The binder covered a long, largely hydrophobic stretch of helical surface on a phasin domain-containing protein from Alphaproteobacteria. Aromatic side chains lay toward both ends of this surface, and small residues such as glycine, alanine and threonine lined its middle.

Target sequence: MAKQNAKNTANDLNNLFDPQGYQDVFKTWASMNERMVSLSVEAGTRVTDIASETAKDALSNLRELTQVRDEPAEYGKAYTDFAQKQAELFTRAVQAYANETQKVGSETAELASKAGEEITDKVAANADSAAQKARSAANKAA

Starting binder: NYLEFLAKIEEVLEKIIEKLEGALEENKEPKEEVEGDEDLEEIAEESIEDIESAKETIEDDKDTVEELAEEFKEALEEFANS

The predicted pose of the binder on its target:
């Protein structure tokens, strides 16, 4: 029971944890979840917006290609114009996609690292506060 | 190639959905652990609601991309038949 291991001091420190310290850890964890969720929604919505904007232009280019022309030579030019517009459009869309995913990926990785540090620091501060209370109590009893 | 681009975006959106589903699972135990603490219970419930709302948003985004892909396929078929 109480003599479970050489870590009776750690168990006593846990019993001294301030309930407010537990609230701070949960609040920090929830804040990091909220920021992760916000970044996830931002990433998904931004890439979807790129797709939607690109689709409007892609469809417009295709509809221009399908128009009836007065002279046969105009069809050759129309196809060349379409191919060039689609290549430029695809290049812009891929670049926008790459920029957004790289930015969100960096922000997500930084958030995960900061969340780990803040939670670890608050848990350590809670343990340190409990240790100080235990030392103060022991000094008093001496 | 545009259809291939849309397929990649659909794949990214599905991966985001999977991560949000994982986050929902990770939030179940903390919510149960804080039952009875009104302040902490509200924080846990709000976190779960935010994740669920985000998942619905990304699911709607995925549906939008799928509709764009179908619209473009139909336009290509119409062009090929003209």
């Amino acid at each position: 029971m109480a003599k479970q291991n050489a870590k009776n001091t750690a168990n006593d420190l846990n019993n001294l944890f301030d309930p407010q310290g537990y609230q701070d850890v949960f609040k920090t964890w929830a804040s990091m979840n909220e920021r992760m969720v916000s970044l996830s929604v931002e990433a998904g919505t931004r890439v979807t917006d790129i797709a939607s904007e690109t689709a409007k232009d892609a469809l417009s280019n295709l509809r221009e290609l399908t128009q009836v022309r007065d002279e046969p030579a105009e069809y050759g030019k129309a196809y060349t114009d379409f191919a060039q517009k689609q290549a430029e459009l695809f290049t812009r869309a891929v670049q926008a996609y790459a920029n957004e995913t790289q930015k969100v990926g960096s922000e997500t990785a930084e958030l995960a690292s900061k969340a780990g540090e803040e939670i670890t620091d608050k848990v350590a501060a809670n343990a340190d506060s409990a240790a100080q209370k235990a030392r103060s109590a022991a000094n008093k009893a001496a | 190639n545009y259809l291939e681009f849309l397929a990649k975006i659909e794949e990214v959106l599905e991966k985001i959905i999977e991560k949000l589903e994982g986050a929902l699972e990770e939030n179940k135990e903390p919510k149960e652990e804080v039952e009875g603490d009104e302040d902490l219970e509200e924080i846990a419930e709000e976190s779960i609601e935010d994740i669920e709302s985000a998942k619905e948003t990304i699911e709607d985004d995925k549906d939008t991309v799928e509709e764009l892909a179908e619209e473009f396929k139909e336009a290509l078929e119409e062009f090929a038949n003209s």

The binder laid two helices along the site. The first ran from the target's F90 and Y97 toward its W29, and the second returned from the target's F26 past T48 to L62. Each round altered the working design, meaning the best one so far. All structures and binding changes described here were computed predictions, not experimental observations.

Round 1 combined Y2W in the first helix with D61A in the second. Y2 had rested against target T54, A55 and A58 and hydrogen-bonded to the backbone of A51 and A55, while D61 had touched target T48 and hydrogen-bonded to T45. Predicted affinity hardly moved, and the starting design stayed. The tryptophan reached target L89, F90 and A93, perhaps offsetting the hydrogen bonds lost at both positions.

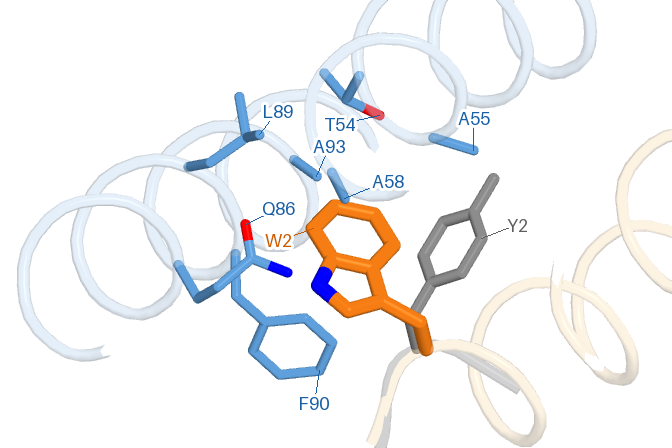
Y2W beside target T54, A55, A58, L89, F90 and A93, with the old side chain gray, the new one orange and target residues blue. These views use one predicted model apiece and draw its polar contacts as dashes; the text goes by what most predictions agree on, which may be fewer bonds.

Round 2 tried I58V and D61H, replacing an isoleucine that lay over target G44 and the aspartate by T45 and T48. The modelled interface was about as good as before, so neither was kept. Histidine preserved the bond to target T45 and also covered G44, while the shorter valine only grazed S40, suggesting an even trade.

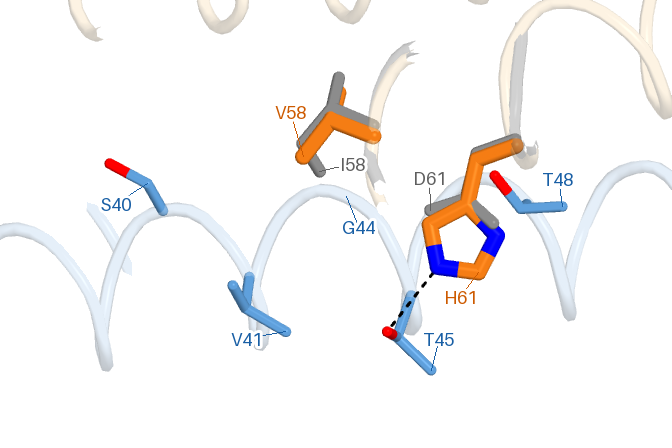
D61H and I58V with target S40, G44, T45 and T48.

In round 3, D61L altered that aspartate again, alongside L40V near the start of the second helix, where leucine had met target Q23 and F26. This pair was predicted to bind worse and was dropped. V40 kept the same partners and L61 covered target G44, T45 and T48, but binder Y2, I58 and L76 lost contacts. Valine's shorter reach and weaker helix preference may have mattered, though the changes were not separated.

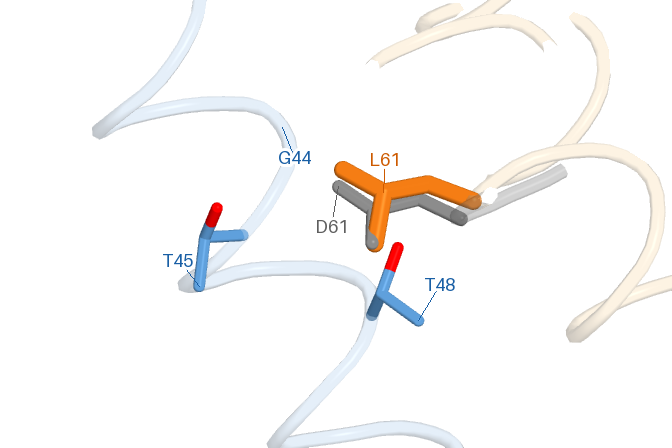
D61L with target G44, T45 and T48.

Round 4 tested L40M alone, at the same contact with target Q23 and F26. Predicted affinity was essentially unchanged, and leucine stayed. Methionine held both partners and extended to target K27, so a flexible hydrophobic chain of similar bulk seemed an adequate substitute.

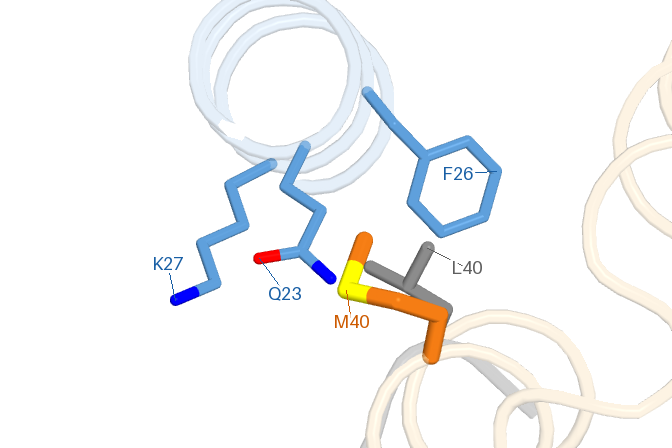
L40M with target Q23, F26 and K27.

Round 5 paired D39E, at a position without a steady partner, with V65I, where valine had touched target T48. The modelled interface neither improved nor deteriorated appreciably, and both were set aside. E39 formed a salt bridge with target K27, and I65 still met T48. An exposed ion pair competes with water and may have added little, while binder N27 lost its hydrogen bond to target N33.

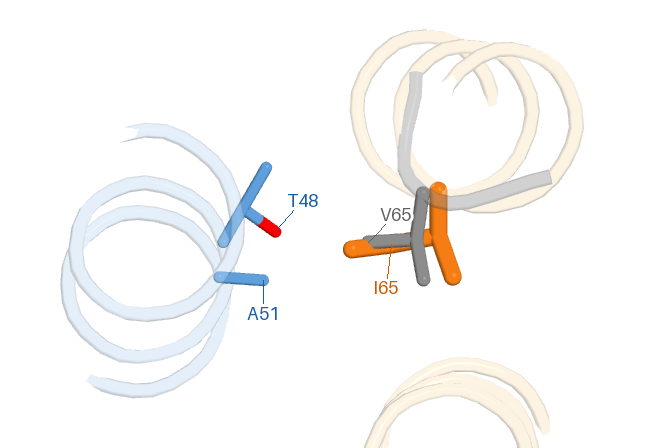
V65I with target T48 and A51.

Round 6 shortened two isoleucines of the second helix through I43T and I58A. They had leaned on target K27 and G44, respectively. Predicted affinity decreased, and the pair was discarded. The threonine touched target F26 instead, and the alanine found no stable partner. Lost hydrophobic bulk was a plausible cause, but it could not be assigned to either position.

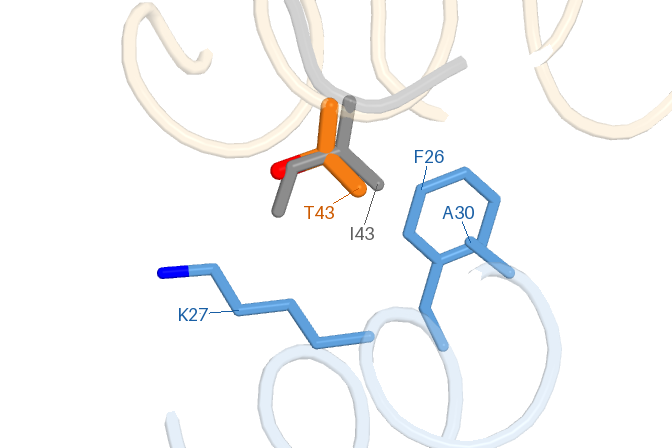
I43T with target F26, K27 and A30.

Round 7 made L40A and D61A, trimming the side chains that had met target Q23 and F26, and T45 and T48. The design was predicted to bind far worse and was rejected. It could not be placed reliably on the target, leaving no contacts to interpret. Because D61A had been tolerated in round 1, suspicion fell on the loss of leucine at 40, although the accompanying changes differed.

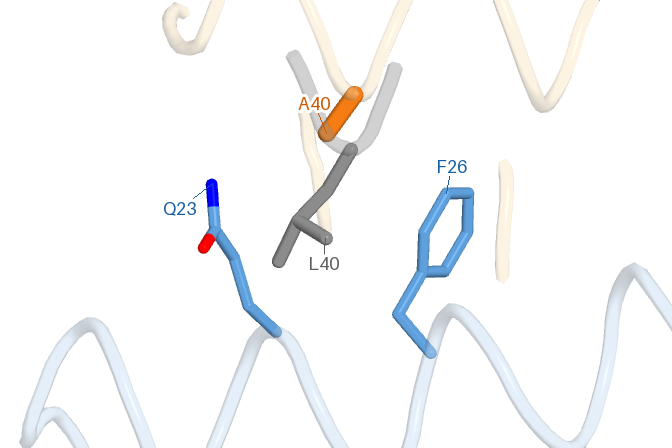
L40A with target Q23 and F26.

Round 8 introduced I9Y in the first helix, where isoleucine had sat among target V47, A51 and Y97. Predicted affinity held level, so isoleucine remained. Tyrosine retained those neighbors, added target I50 and hydrogen-bonded to the backbone of A93. Binder F5 lost its own contact with target I50, however, so the ring may have redistributed packing more than it added any.

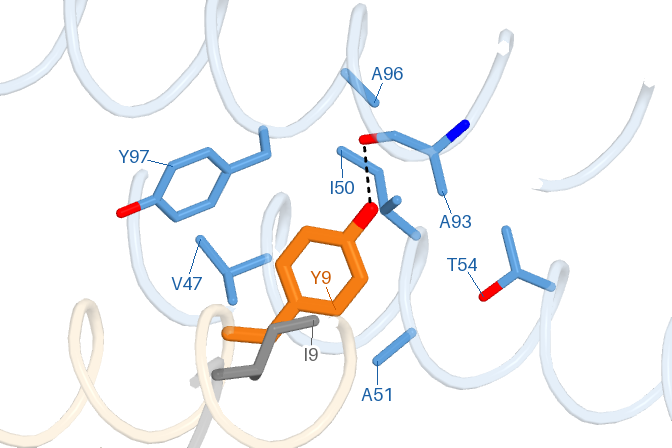
I9Y with target V47, I50, A51, A93 and Y97.

Round 9 made L13E, one turn along, where leucine had covered target G44. The modelled interface deteriorated, and the change was not kept. Glutamate left the glycine and hydrogen-bonded to target T48. That bond probably could not repay the lost nonpolar packing and the cost of drawing a charge out of water.

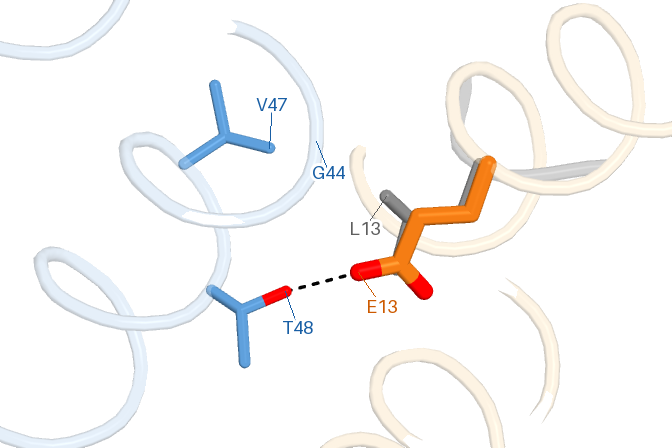
L13E with target G44, V47 and T48.

Round 10 joined I9V, at the contact with target V47, A51 and Y97, to D61L, beside T45 and T48. The pair was predicted to bind about as well as the working design, which stayed. Valine gave up target A51, which binder F5 picked up, and leucine again spread across target G44, T45 and T48. This tolerance of D61L pointed toward L40V as the likelier problem in round 3.

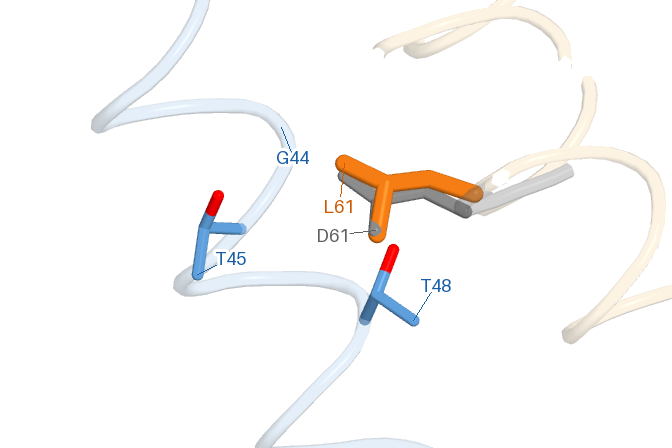
D61L against target G44, T45 and T48.

Round 11 combined F5M and L40F. F5 had nestled among target I50, F90, A93, V94 and Y97, and L40 against Q23 and F26. Predicted affinity decreased sharply, and both were abandoned. Methionine lost target I50 and F90, while the new phenylalanine added Y22 but binder I43 lost target K27. A poorly filled pocket at 5, crowding at 40, or both could have been responsible.

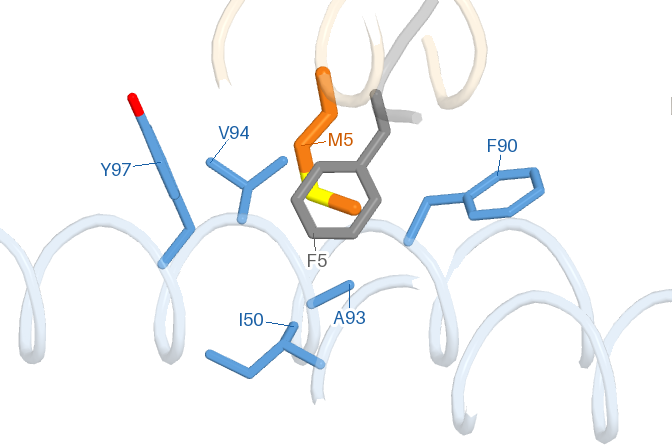
F5M with target I50, F90, A93, V94 and Y97.

Round 12 made Y2F, removing the hydroxyl from the tyrosine that had touched target T54, A55 and A58 and bonded to the nearby backbone. The design was predicted to bind better and became the working design. Phenylalanine kept that packing without the hydrogen bonds. The contacts alone did not explain the gain, but the hydroxyl may have cost more to desolvate than its bonds returned.

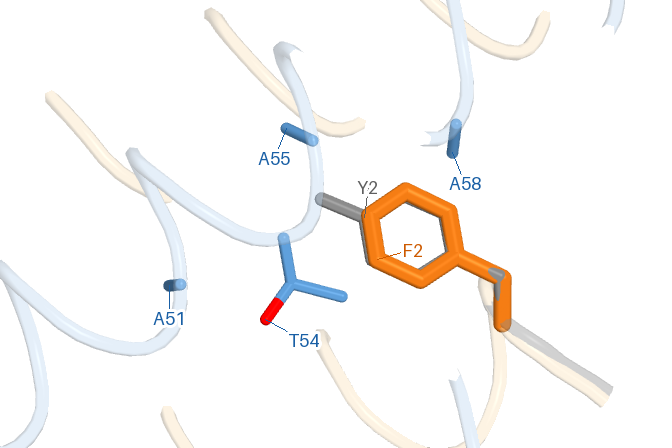
Y2F with target A51, T54, A55 and A58.

Round 13 tried F5H and L68M, changing the ring in the pocket by target F90 and Y97 and a second-helix leucine on target S52 and A55. The modelled interface deteriorated severely, and neither was retained. M68 kept its partners, whereas H5 merely brushed target V94. As in round 11, this suggested that the pocket suited a large nonpolar ring, though position 5 was never changed alone.

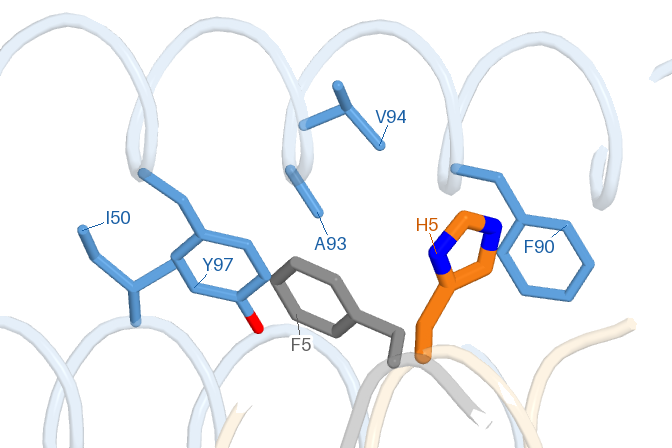
F5H with target I50, F90, A93, V94 and Y97.

In round 14 came I51T and D61N, at residues then touching target V37 and T48, respectively. No clear change in predicted affinity followed, so the working design stood. Both replacements kept those contacts, suggesting that these positions could accept neutral polar side chains.

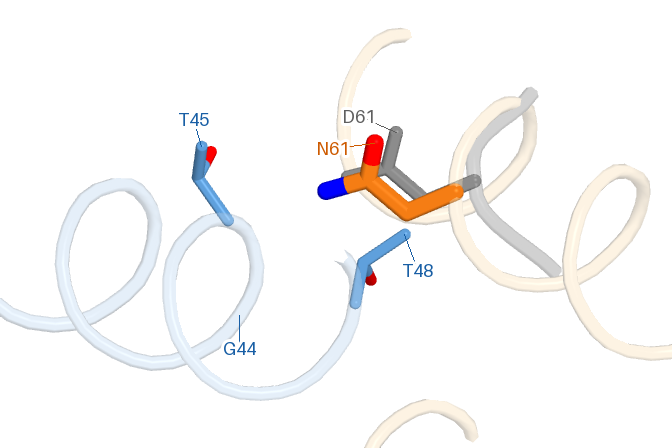
D61N with target G44, T45 and T48.

Round 15 made K8M in the first helix, where lysine had only skimmed target Y97. The variant was predicted to bind much as before and was left behind. Methionine settled against the ring, but binder L13 lost a contact with target V47, and the small gain at the edge apparently brought no net benefit.

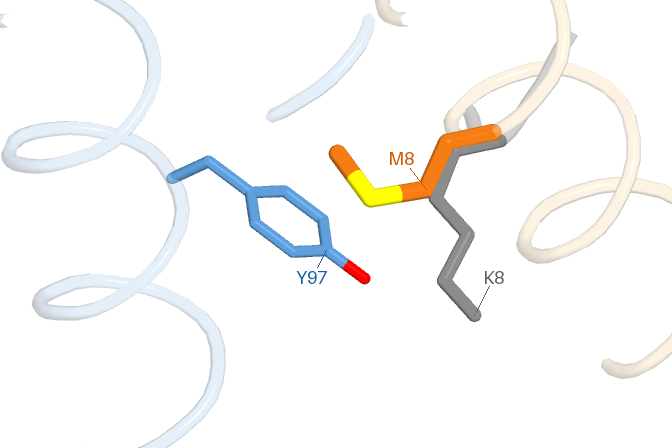
K8M with target Y97.

Round 16 paired F2I with S47Q in the second helix. F2 had lain on target T54, A55 and A58, and S47 had hydrogen-bonded to target N33. Predicted affinity increased, and both changes entered the working design. Isoleucine kept target T54 and reached L89 and F90, while binder L6 gained target A55. Glutamine preserved the N33 bond and added packing on target A30. A snugger hydrophobic fit, a longer polar side chain, or both may have helped.

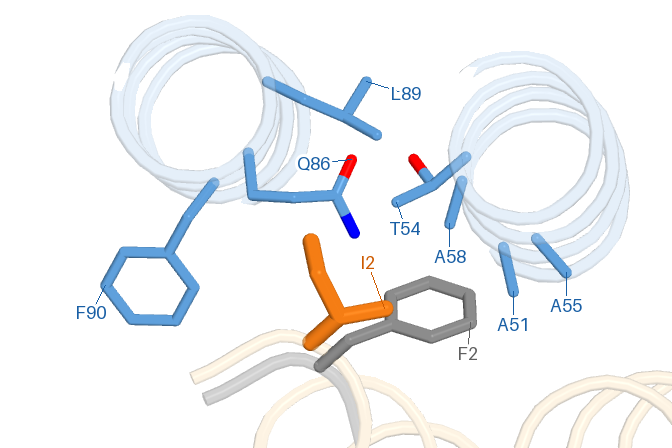
F2I with target T54, A55, A58, L89 and F90.

Round 17 introduced K19F in the first helix, where lysine had made only glancing contact with target M36 and S40. The modelled interface remained comparable, and the change was not adopted. The ring rested on target S40, a small polar partner that probably offered it little hydrophobic surface.

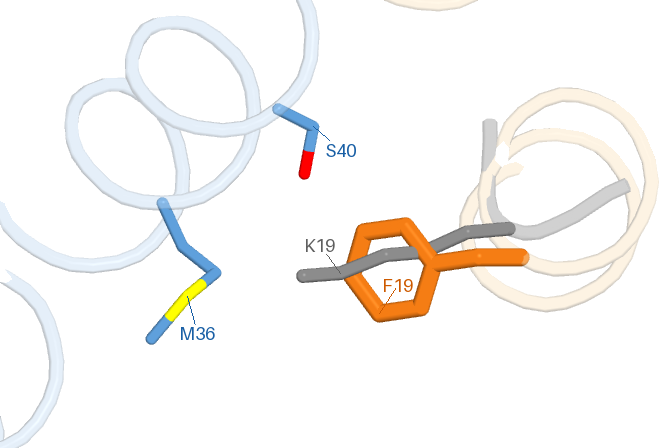
K19F with target M36 and S40.

The best design overall was that of round 16, carrying Y2I and S47Q relative to the start. It was predicted to bind far better than the starting design, with a confidently modelled interface.

Final binder: NILEFLAKIEEVLEKIIEKLEGALEENKEPKEEVEGDEDLEEIAEEQIEDIESAKETIEDDKDTVEELAEEFKEALEEFANS

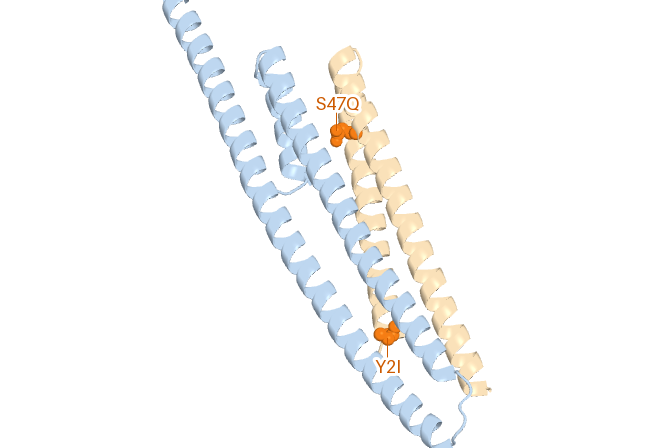
The final complex, with the target pale blue, the binder pale orange and side chains that differ from the start as orange spheres.

For this target, the predictions favored a continuous hydrophobic face. In the first helix that meant a nonpolar residue at 2, ideally isoleucine near target L89 and F90 when paired with Q47, phenylalanine at 5 in the pocket by F90 and Y97, and leucine at 13 over G44 and V47. Position 9 accepted hydrophobic side chains of varied size. In the second helix they favored leucine or methionine at 40 against target F26, isoleucines at 43 and 58, and glutamine at 47 bonding to target N33, though much of this evidence came from paired changes. Binder F72, L76 and F79 covered the patch around target L62 but were never varied.

Position 61 seemed permissive, and extra peripheral contacts from 8, 19 or 39 brought no clear predicted gain. The predictions argued against replacing F5 with methionine or histidine, shrinking L40, shortening I43 and I58 together, or giving up hydrophobic packing at 13 for a charged hydrogen-bonding group.